# Reshaping a minibinder against a thioredoxin-like protein

The target is a thioredoxin-like protein from a bilaterian animal, possibly one domain of a longer chain. Its binding site spans several helices, their neighbouring loops and a little of a strand.

Target sequence: MSLFLPKLSSKKDIDEAIKSVAEKVLVLRFGRDEDSVCLQIDEILSKTAHDLSNMASIYLVDVDSAPVYSRYFDISFIPSTVFFFNGQHMKVDYGSPDHTKFVGSFKSKQDFMDLIEVIYRGAMRGKLIVQSPIDPRNIPKYDLLYHDI

Starting minibinder, 85 residues: NSNINKEDEKEAKEVIKKSKKALKLDLSFSQAKDLHDFLAYLLFKYGQAGSVSKKLMDKLDELKDQAFDIAVEKYDELKAKKKKQ

Here is the predicted structure of the unmutated complex.
């Protein structure tokens, strides 16, 4: 039975989650529940949430419910997934220019679980950026609106 | 003399508000995000430990929100420029 994922519905709710989720990777999936690619990633997130519950807290965010965060993270494509640990935005080098978010769906549950473990272990050691364990050929490519500006 | 200064008090509040905006750092989008992230880290770290005064924590929270607002403002400027191209 898939776990029902909680939702954050405002900037205030997101800020509170960032301030209060401790010693776990906070996973924020920005998107829309009915979008076809969002359905793909949400299935992976739901099926892995229980197994990851010691390392991660996973929330869904409607991109229209907190538009200032959609601008803050430069969310031009959905789904986009952003990671925090202990109040800090965690960056991931996927082999692409954008280290601030993962765009699209994962190819497998194992890829997501491996990513969370790498983020969690790096963050526990004080790192702010980690190297993705996912094969770079499986990382979706897209143009950034605001590379390194 | 307090009643005669009511309109002056309103004008002084507007000048102070404008001065606070004029004194904001001229940060790029990336710099404002980095500043926000750093302040968020400090708030989390020292909020958990309880070793920093509430007054200072409130000021850091205010600065974090200002850095967030600057980042959004700079994002909107960059988006407007790119759309014009």
């Amino acid at each position: 039975m898939s776990l029902f994922l909680p939702k954050l519905s405002s900037k205030k709710d997101i800020d509170e989650a960032i301030k209060s989720v401790a010693e776990k990777v906070l996973v924020l999936r920005f998107g829309r529940d009915e979008d076809s690619v969002c359905l793909q990633i949400d299935e992976i997130l739901s099926k892995t949430a229980h197994d990851l519950s010691n390392m991660a807290s996973i929330y869904l965010v409607d991109v229209d419910s907190a538009p200032v965060y959609s601008r803050y993270f430069d969310i031009s494509f959905i789904p986009s997934t952003v990671f925090f640990f202990n109040g800090q935005h965690m960056k991931v080098d996927y082999g692409s220019p954008d280290h601030t978010k993962f765009v699209g769906s994962f190819k497998s549950k194992q890829d997501f679980m491996d990513l969370i473990e790498v983020i969690y272990r790096g963050a526990m050691r004080g790192k702010l950026i980690v190297q993705s364990p996912i094969d770079p050929r499986n990382i979706p490519k897209y143009d950034l609106l605001y590379h390194d500006i | 003399n307090s009643n005669i200064n009511k309109e002056d008090e309103k004008e002084a509040k507007e000048v102070i508000k404008k001065s606070k905006k004029a004194l904001k750092l001229d940060l790029s989008f990336s710099q404002a995000k980095d500043l926000h992230d750093f302040l968020a880290y400090l708030l989390f770290k020292y909020g958990q430990a309880g070793s920093v005064s509430k007054k200072l924590m409130d000021k850091l929270d205010e600065l974090k929100d200002q850095a967030f607002d600057i980042a959004v403002e700079k994002y909107d400027e960059l988006k407007a420029k790119k759309k014009k191209q």

The binder's second and third helices face the site, which offers nonpolar and aromatic side chains (target Val68, Tyr69 and Tyr72) alongside charged ones (target Lys11, Asp15, Lys19 and Arg71). All structures and shifts in binding described here come from computation, not experiment.

Each step alters the best design so far and is compared with it. Target residues are labelled as such; all others belong to the binder.

## Step 1: Lys33→Gln

On this prediction, Lys33→Gln would make binding much stronger. In helix 2, Lys33 rests against target Tyr72 and hydrogen-bonds to it through the binder's backbone. Glutamine keeps both contacts and adds a hydrogen bond to that tyrosine's backbone. Either the new bond or the removal of positive charge could explain the gain. Gln33 is carried forward.

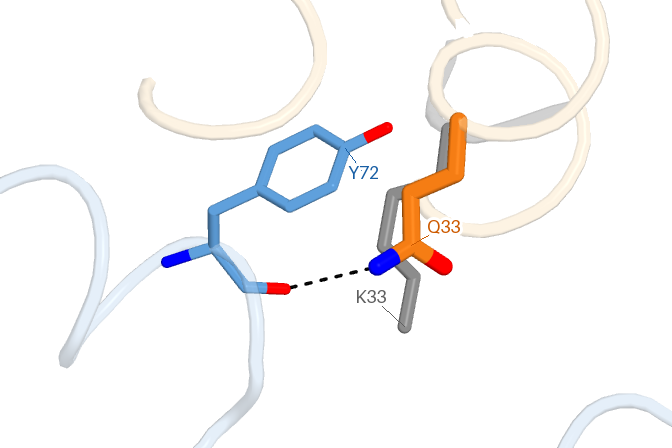
Lys33→Gln beside target Tyr72, with the old side chain gray, the new one orange and the target blue. Only one of the repeated predictions is pictured each time, with dashes for its possible hydrogen bonds; the text goes by what most predictions agree on, which may be fewer bonds.

## Step 2: Gln33→Arg

Versus the best design so far, the Gln33→Arg variant is predicted to be the weaker binder. Arginine still bonds to the backbone of target Tyr72 and also reaches target Tyr146, but the bond from its own backbone disappears, as does one between Ser30 and target Asp148. Since lysine also fares worse, positive charge may suit this position poorly. Gln33 stays.

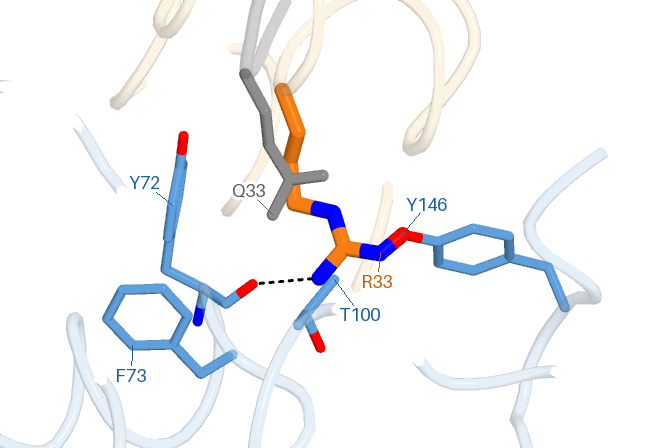
Gln33→Arg with target Tyr72, Phe73, Thr100 and Tyr146.

## Step 3: Asp37→Glu and Phe68→Leu

Together, Asp37→Glu and Phe68→Leu are favorable for predicted binding. Asp37 only grazes the target, whereas glutamate, one carbon longer, forms a salt bridge with target Lys91. In helix 3, Leu68 retains phenylalanine's contacts with target Val68, Tyr69 and Tyr72 but leaves target Lys11.

The binder also shifts, bringing Leu43 against target Lys19 and taking Phe29 off target Tyr146. Neither change can be credited alone, and both are kept.

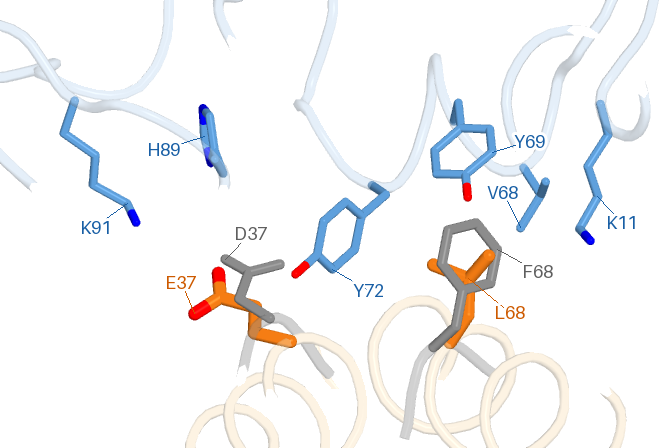
Asp37→Glu and Phe68→Leu with target Val68, Tyr69, Tyr72 and Lys91.

## Step 4: Glu37→Ile and Leu68→Gln

As modelled, Glu37→Ile with Leu68→Gln would make binding much weaker. Isoleucine cannot form the salt bridge to target Lys91. Gln68 keeps leucine's neighbours but sets a polar amide against a largely nonpolar patch, and Gln33 and Ala71 lose their packing against target Tyr72. Either change could be costly, and neither is kept.

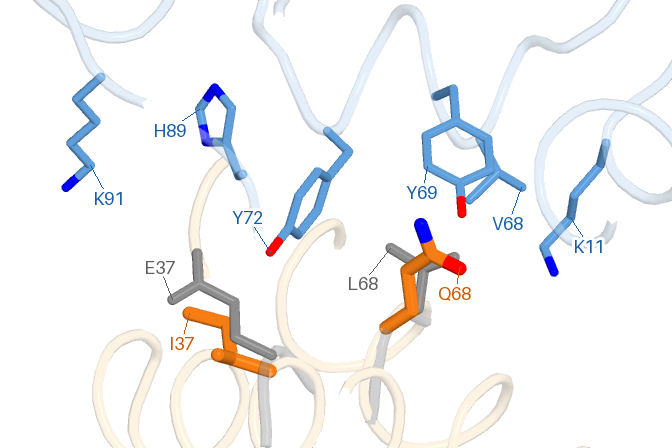
Glu37→Ile and Leu68→Gln with target Val68, Tyr69, Tyr72 and Lys91.

## Step 5: Glu37→Val and Asp61→Lys

The variant with Glu37→Val and Asp61→Lys is expected to bind far more weakly than the best design so far. Valine gives up the bridge to target Lys91. Asp61 pairs with target Lys19 while sitting near the like-charged target Asp15; Lys61 pairs with that aspartate but approaches target Lys11. Because position 61 trades one mixed environment for another, suspicion falls on position 37, without proof. Both changes are dropped.

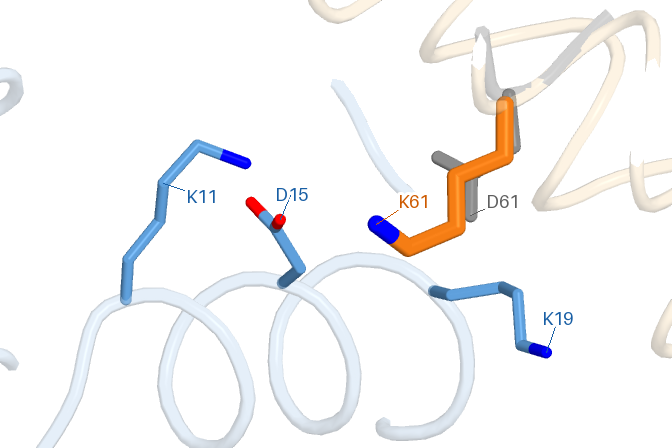
Asp61→Lys among target Lys11, Asp15 and Lys19.

## Step 6: Gln48→Lys

Gln48→Lys is about neutral for computed binding. Glutamine's hydrogen bond to the backbone of target Ser20 gives way to lysine's packing against target Ala22. The two contacts may be of similar worth, or both may matter little. Gln48 remains.

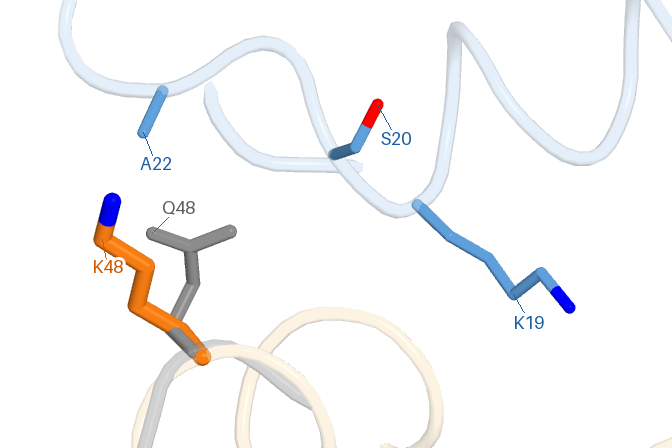
Gln48→Lys near target Lys19, Ser20 and Ala22.

## Step 7: Lys64→Val and Val72→Trp

By this prediction, Lys64→Val with Val72→Trp would weaken binding greatly. The variant cannot be placed reliably on the target, so only the old contacts offer clues. Lys64 forms a salt bridge with target Asp15, which valine cannot replace. Val72 fits against target Arg71 and Tyr72, where tryptophan may be too bulky. The pair is discarded.

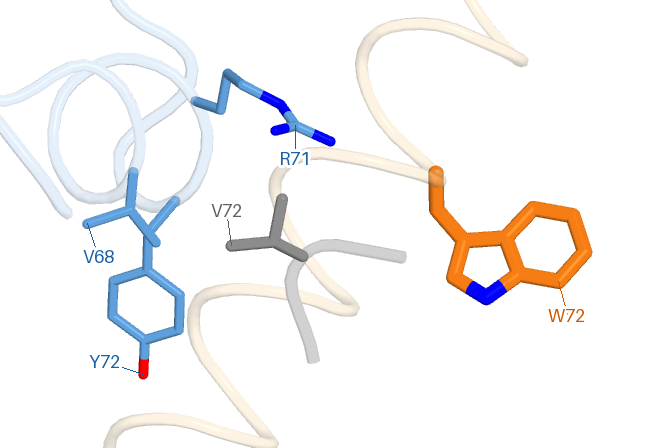
Val72→Trp with target Val68, Arg71 and Tyr72, the variant superimposed on the earlier design's pose.

## Step 8: Leu43→Tyr

Against the best design so far, Leu43→Tyr gives the weaker predicted binder. Both side chains lie against target Lys19. Elsewhere some packing is gained and some like charges separate, while Gln48 loses its bond to target Ser20. These contacts do not clearly explain the decline. Leu43 stays.

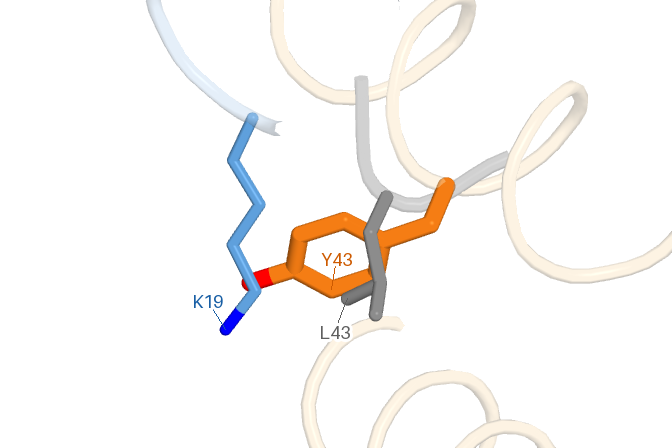
Leu43→Tyr beside target Lys19.

## Step 9: Phe44→Asn and Lys79→Tyr

The pairing of Phe44→Asn and Lys79→Tyr is unfavorable for modelled binding. The Phe44 ring spans target Lys19, Ala22, Asn86 and Gly87, whereas the small, polar asparagine reaches only target Asn86. Position 79 exchanges a salt bridge to target Asp74 for contact with target Leu145. Lost coverage at position 44 is a plausible cause, though the lost bridge may contribute. Neither change is retained.

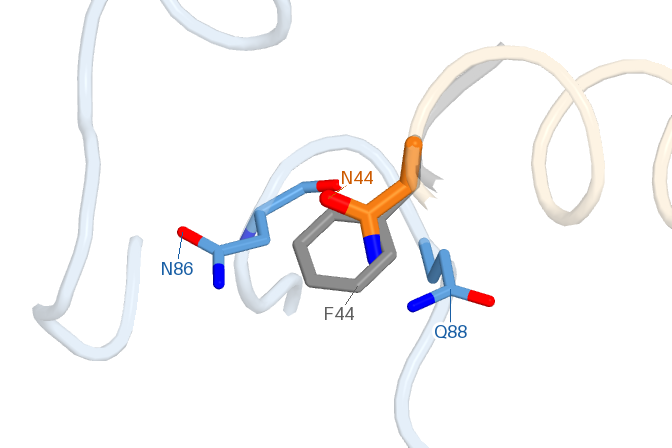
Phe44→Asn with target Asn86 and Gln88, the old binder superimposed on the new pose.

## Step 10: Gln48→Glu and Ala71→Leu

As computed, Gln48→Glu with Ala71→Leu would make binding much weaker. No trustworthy arrangement of the complex emerges, so the cause is uncertain. Ala71 sits against target Tyr72, and leucine may crowd that ring. Glutamate, unlike Gln48, cannot ordinarily donate a side-chain hydrogen bond to the backbone of target Ser20, although step 6 suggests that bond is dispensable. Both changes are set aside.

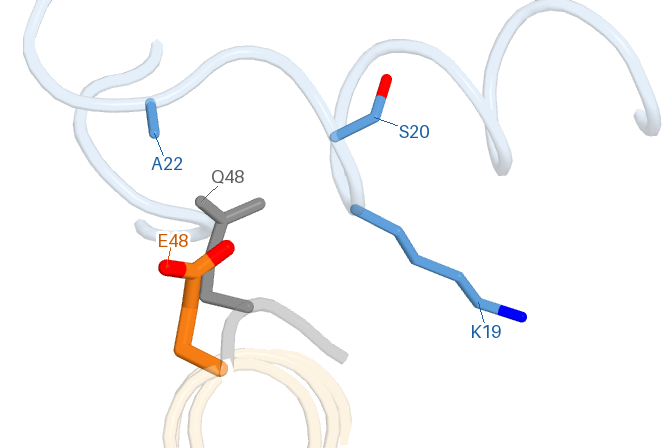
Gln48→Glu near target Lys19, Ser20 and Ala22.

## Step 11: Gln33→Lys and Leu68→Phe

Compared with the best design so far, the variant with Gln33→Lys and Leu68→Phe is expected to be the weaker binder. Both changes restore starting residues. Lys33 still touches target Tyr72 and Phe68 regains target Lys11, but Val72 loses contact with target Tyr72. Packing gained elsewhere apparently does not compensate. The result agrees with step 1, though it leaves the effect of position 68 unresolved. Gln33 and Leu68 remain.

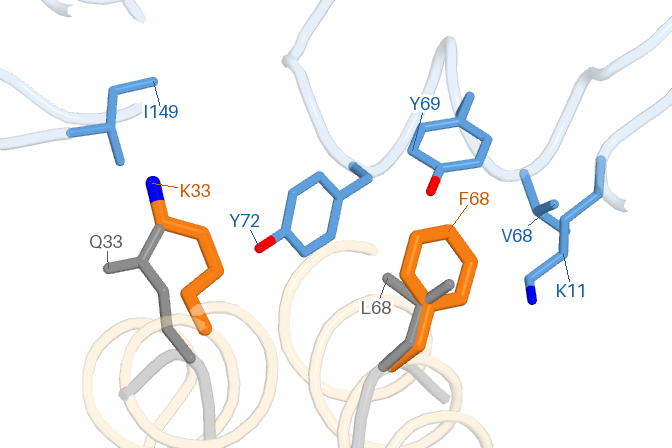
Gln33→Lys and Leu68→Phe with target Lys11, Val68, Tyr69 and Tyr72.

## Step 12: Phe29→Tyr and Ala40→Met

Phe29→Tyr with Ala40→Met is predicted to favor binding. Phe29 has no consistent partner, but tyrosine, with its added hydroxyl, hydrogen-bonds to the backbone of target Tyr72. Ala40 scarcely reaches target Gly87, while the longer methionine lies against target Ile18 and Lys19, plausibly filling spare room.

Gln33 also recovers its hydrogen bonds to target Tyr72 and His36 gains one to target Tyr69, though Lys79 loses its salt bridge. Both changes are carried forward, their separate shares unknown.

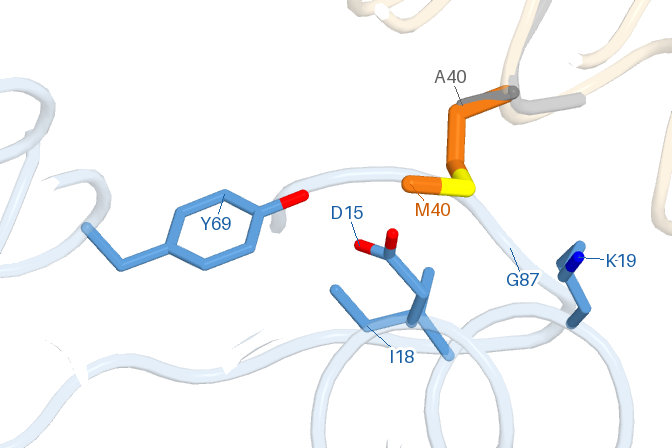
Ala40→Met with target Ile18, Lys19, Tyr69 and Gly87.

## Step 13: Gln33→Phe and Met40→Ile

On this prediction, Gln33→Phe with Met40→Ile would leave binding about the same. Phe33 loses the side-chain hydrogen bond to target Tyr72, but keeps the packing and the bond from its own backbone, and adds contact with target His89. Ile40 touches target Ile18 but no longer target Lys19. Glutamine's amide thus appears replaceable, at least in this setting. The design is unchanged.

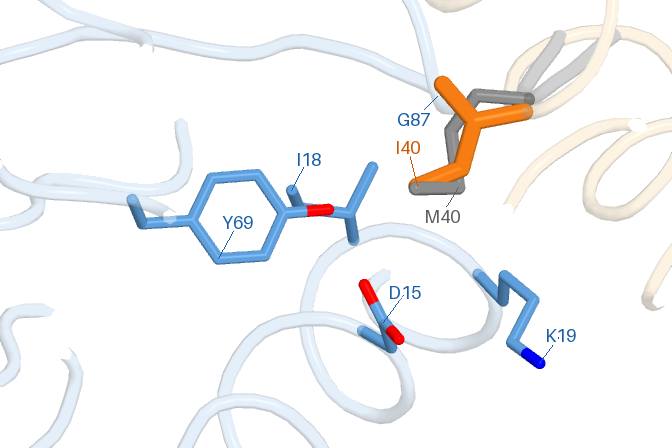
Met40→Ile with target Asp15, Ile18 and Lys19.

## Step 14: Met40→Ile

Versus the best design so far, the Met40→Ile variant is modelled as a roughly equal binder. Here isoleucine meets both target Ile18 and Lys19, as methionine does, suggesting that either aliphatic side chain suits the spot. This also implies that Phe33 is close to neutral in step 13. Met40 stays.

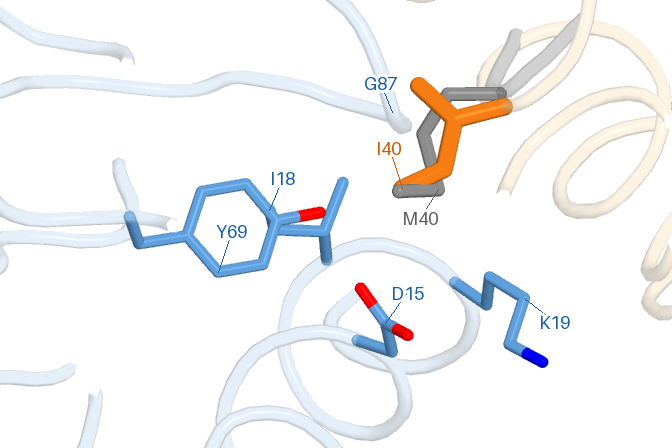
Met40→Ile with target Ile18, Lys19, Tyr69 and Gly87.

## Step 15: Met40→Tyr and Lys79→Met

Met40→Tyr with Lys79→Met is strongly unfavorable for predicted binding. Tyr40 keeps methionine's partners and adds packing and a hydrogen bond with target Asp15, but His36 parts from target Tyr69 and Leu43 from target Lys19. The rigid ring may be displacing its neighbours. Position 79 moves from a glancing contact with target Leu145 onto target Ile149 and could share the blame. Neither change is kept.

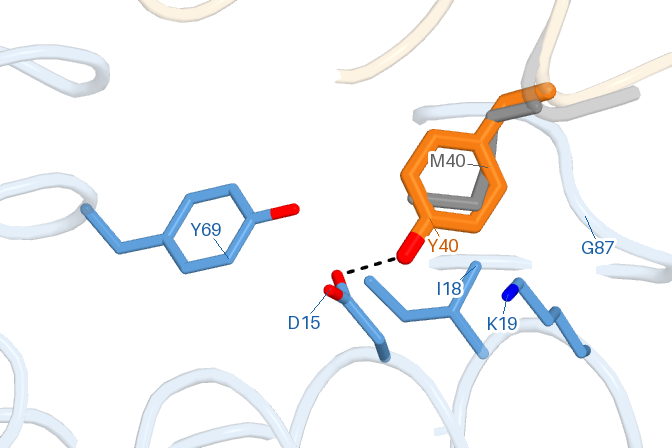
Met40→Tyr with target Asp15, Ile18, Lys19 and Tyr69.

## Step 16: Phe44→Arg

As modelled, Phe44→Arg would make binding far weaker. Arginine keeps contact with target Lys19 and Asn86, even bonding to the latter's backbone, but loses target Ala22 and Gly87. A flexible, charged chain beside a target lysine seems a poor substitute for a broad nonpolar ring, consistent with step 9. Phe44 remains.

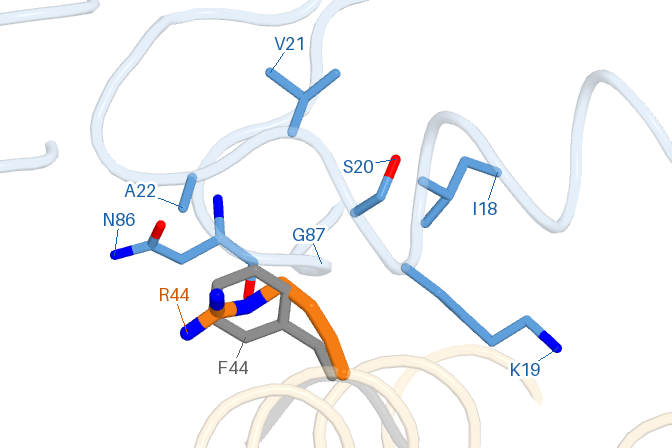
Phe44→Arg among target Lys19, Ala22, Asn86 and Gly87.

## Step 17: Glu37→Pro

Next to the best design so far, the Glu37→Pro variant is predicted to be much the weaker binder. Proline forfeits the bridge to target Lys91 and only brushes target Tyr72, while Tyr29 and Gln33 lose their hydrogen bonds to that tyrosine. Lacking a backbone amide hydrogen, proline may also distort helix 2, so the cost need not come from charge alone. Glu37 stays.

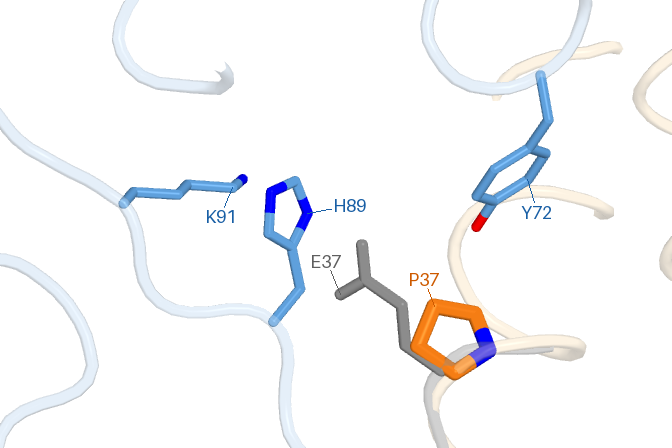
Glu37→Pro with target Tyr72, His89 and Lys91.

## The resulting design

The best design overall comes from step 12 and carries Phe29→Tyr, Lys33→Gln, Asp37→Glu, Ala40→Met and Phe68→Leu. It is predicted to bind far better than the start, and its interface is modelled with confidence.

Final sequence: NSNINKEDEKEAKEVIKKSKKALKLDLSYSQAQDLHEFLMYLLFKYGQAGSVSKKLMDKLDELKDQALDIAVEKYDELKAKKKKQ

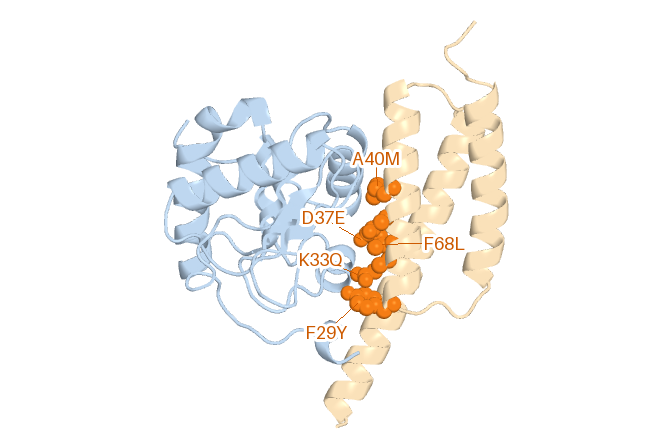
The final complex, with the target pale blue, the binder pale orange and side chains that differ from the start as orange spheres.

## What this target wants from a binder

The predictions favor a binder that surrounds target Tyr72, with hydrogen bonds from Tyr29, Gln33 and His36 and compact nonpolar packing from Leu68, Ala71 and Val72. Position 33 does best uncharged, as glutamine or apparently phenylalanine, and worse as lysine or arginine. Extra bulk at 71 or 72 and polarity at 68 look risky, though each appears only alongside another change.

Along helix 2, they favor glutamate at 37 to reach target Lys91, methionine or isoleucine at 40 against target Ile18, leucine over tyrosine at 43, and phenylalanine at 44 across the target's loops. They argue against proline at 37, polar or charged replacements at 44 and, less certainly, valine or isoleucine at 37 and tyrosine at 40. A new hydrogen bond does not by itself improve predicted binding here: the variants with Arg33, Tyr40 and Arg44 each gain one, lose existing contacts and fare worse.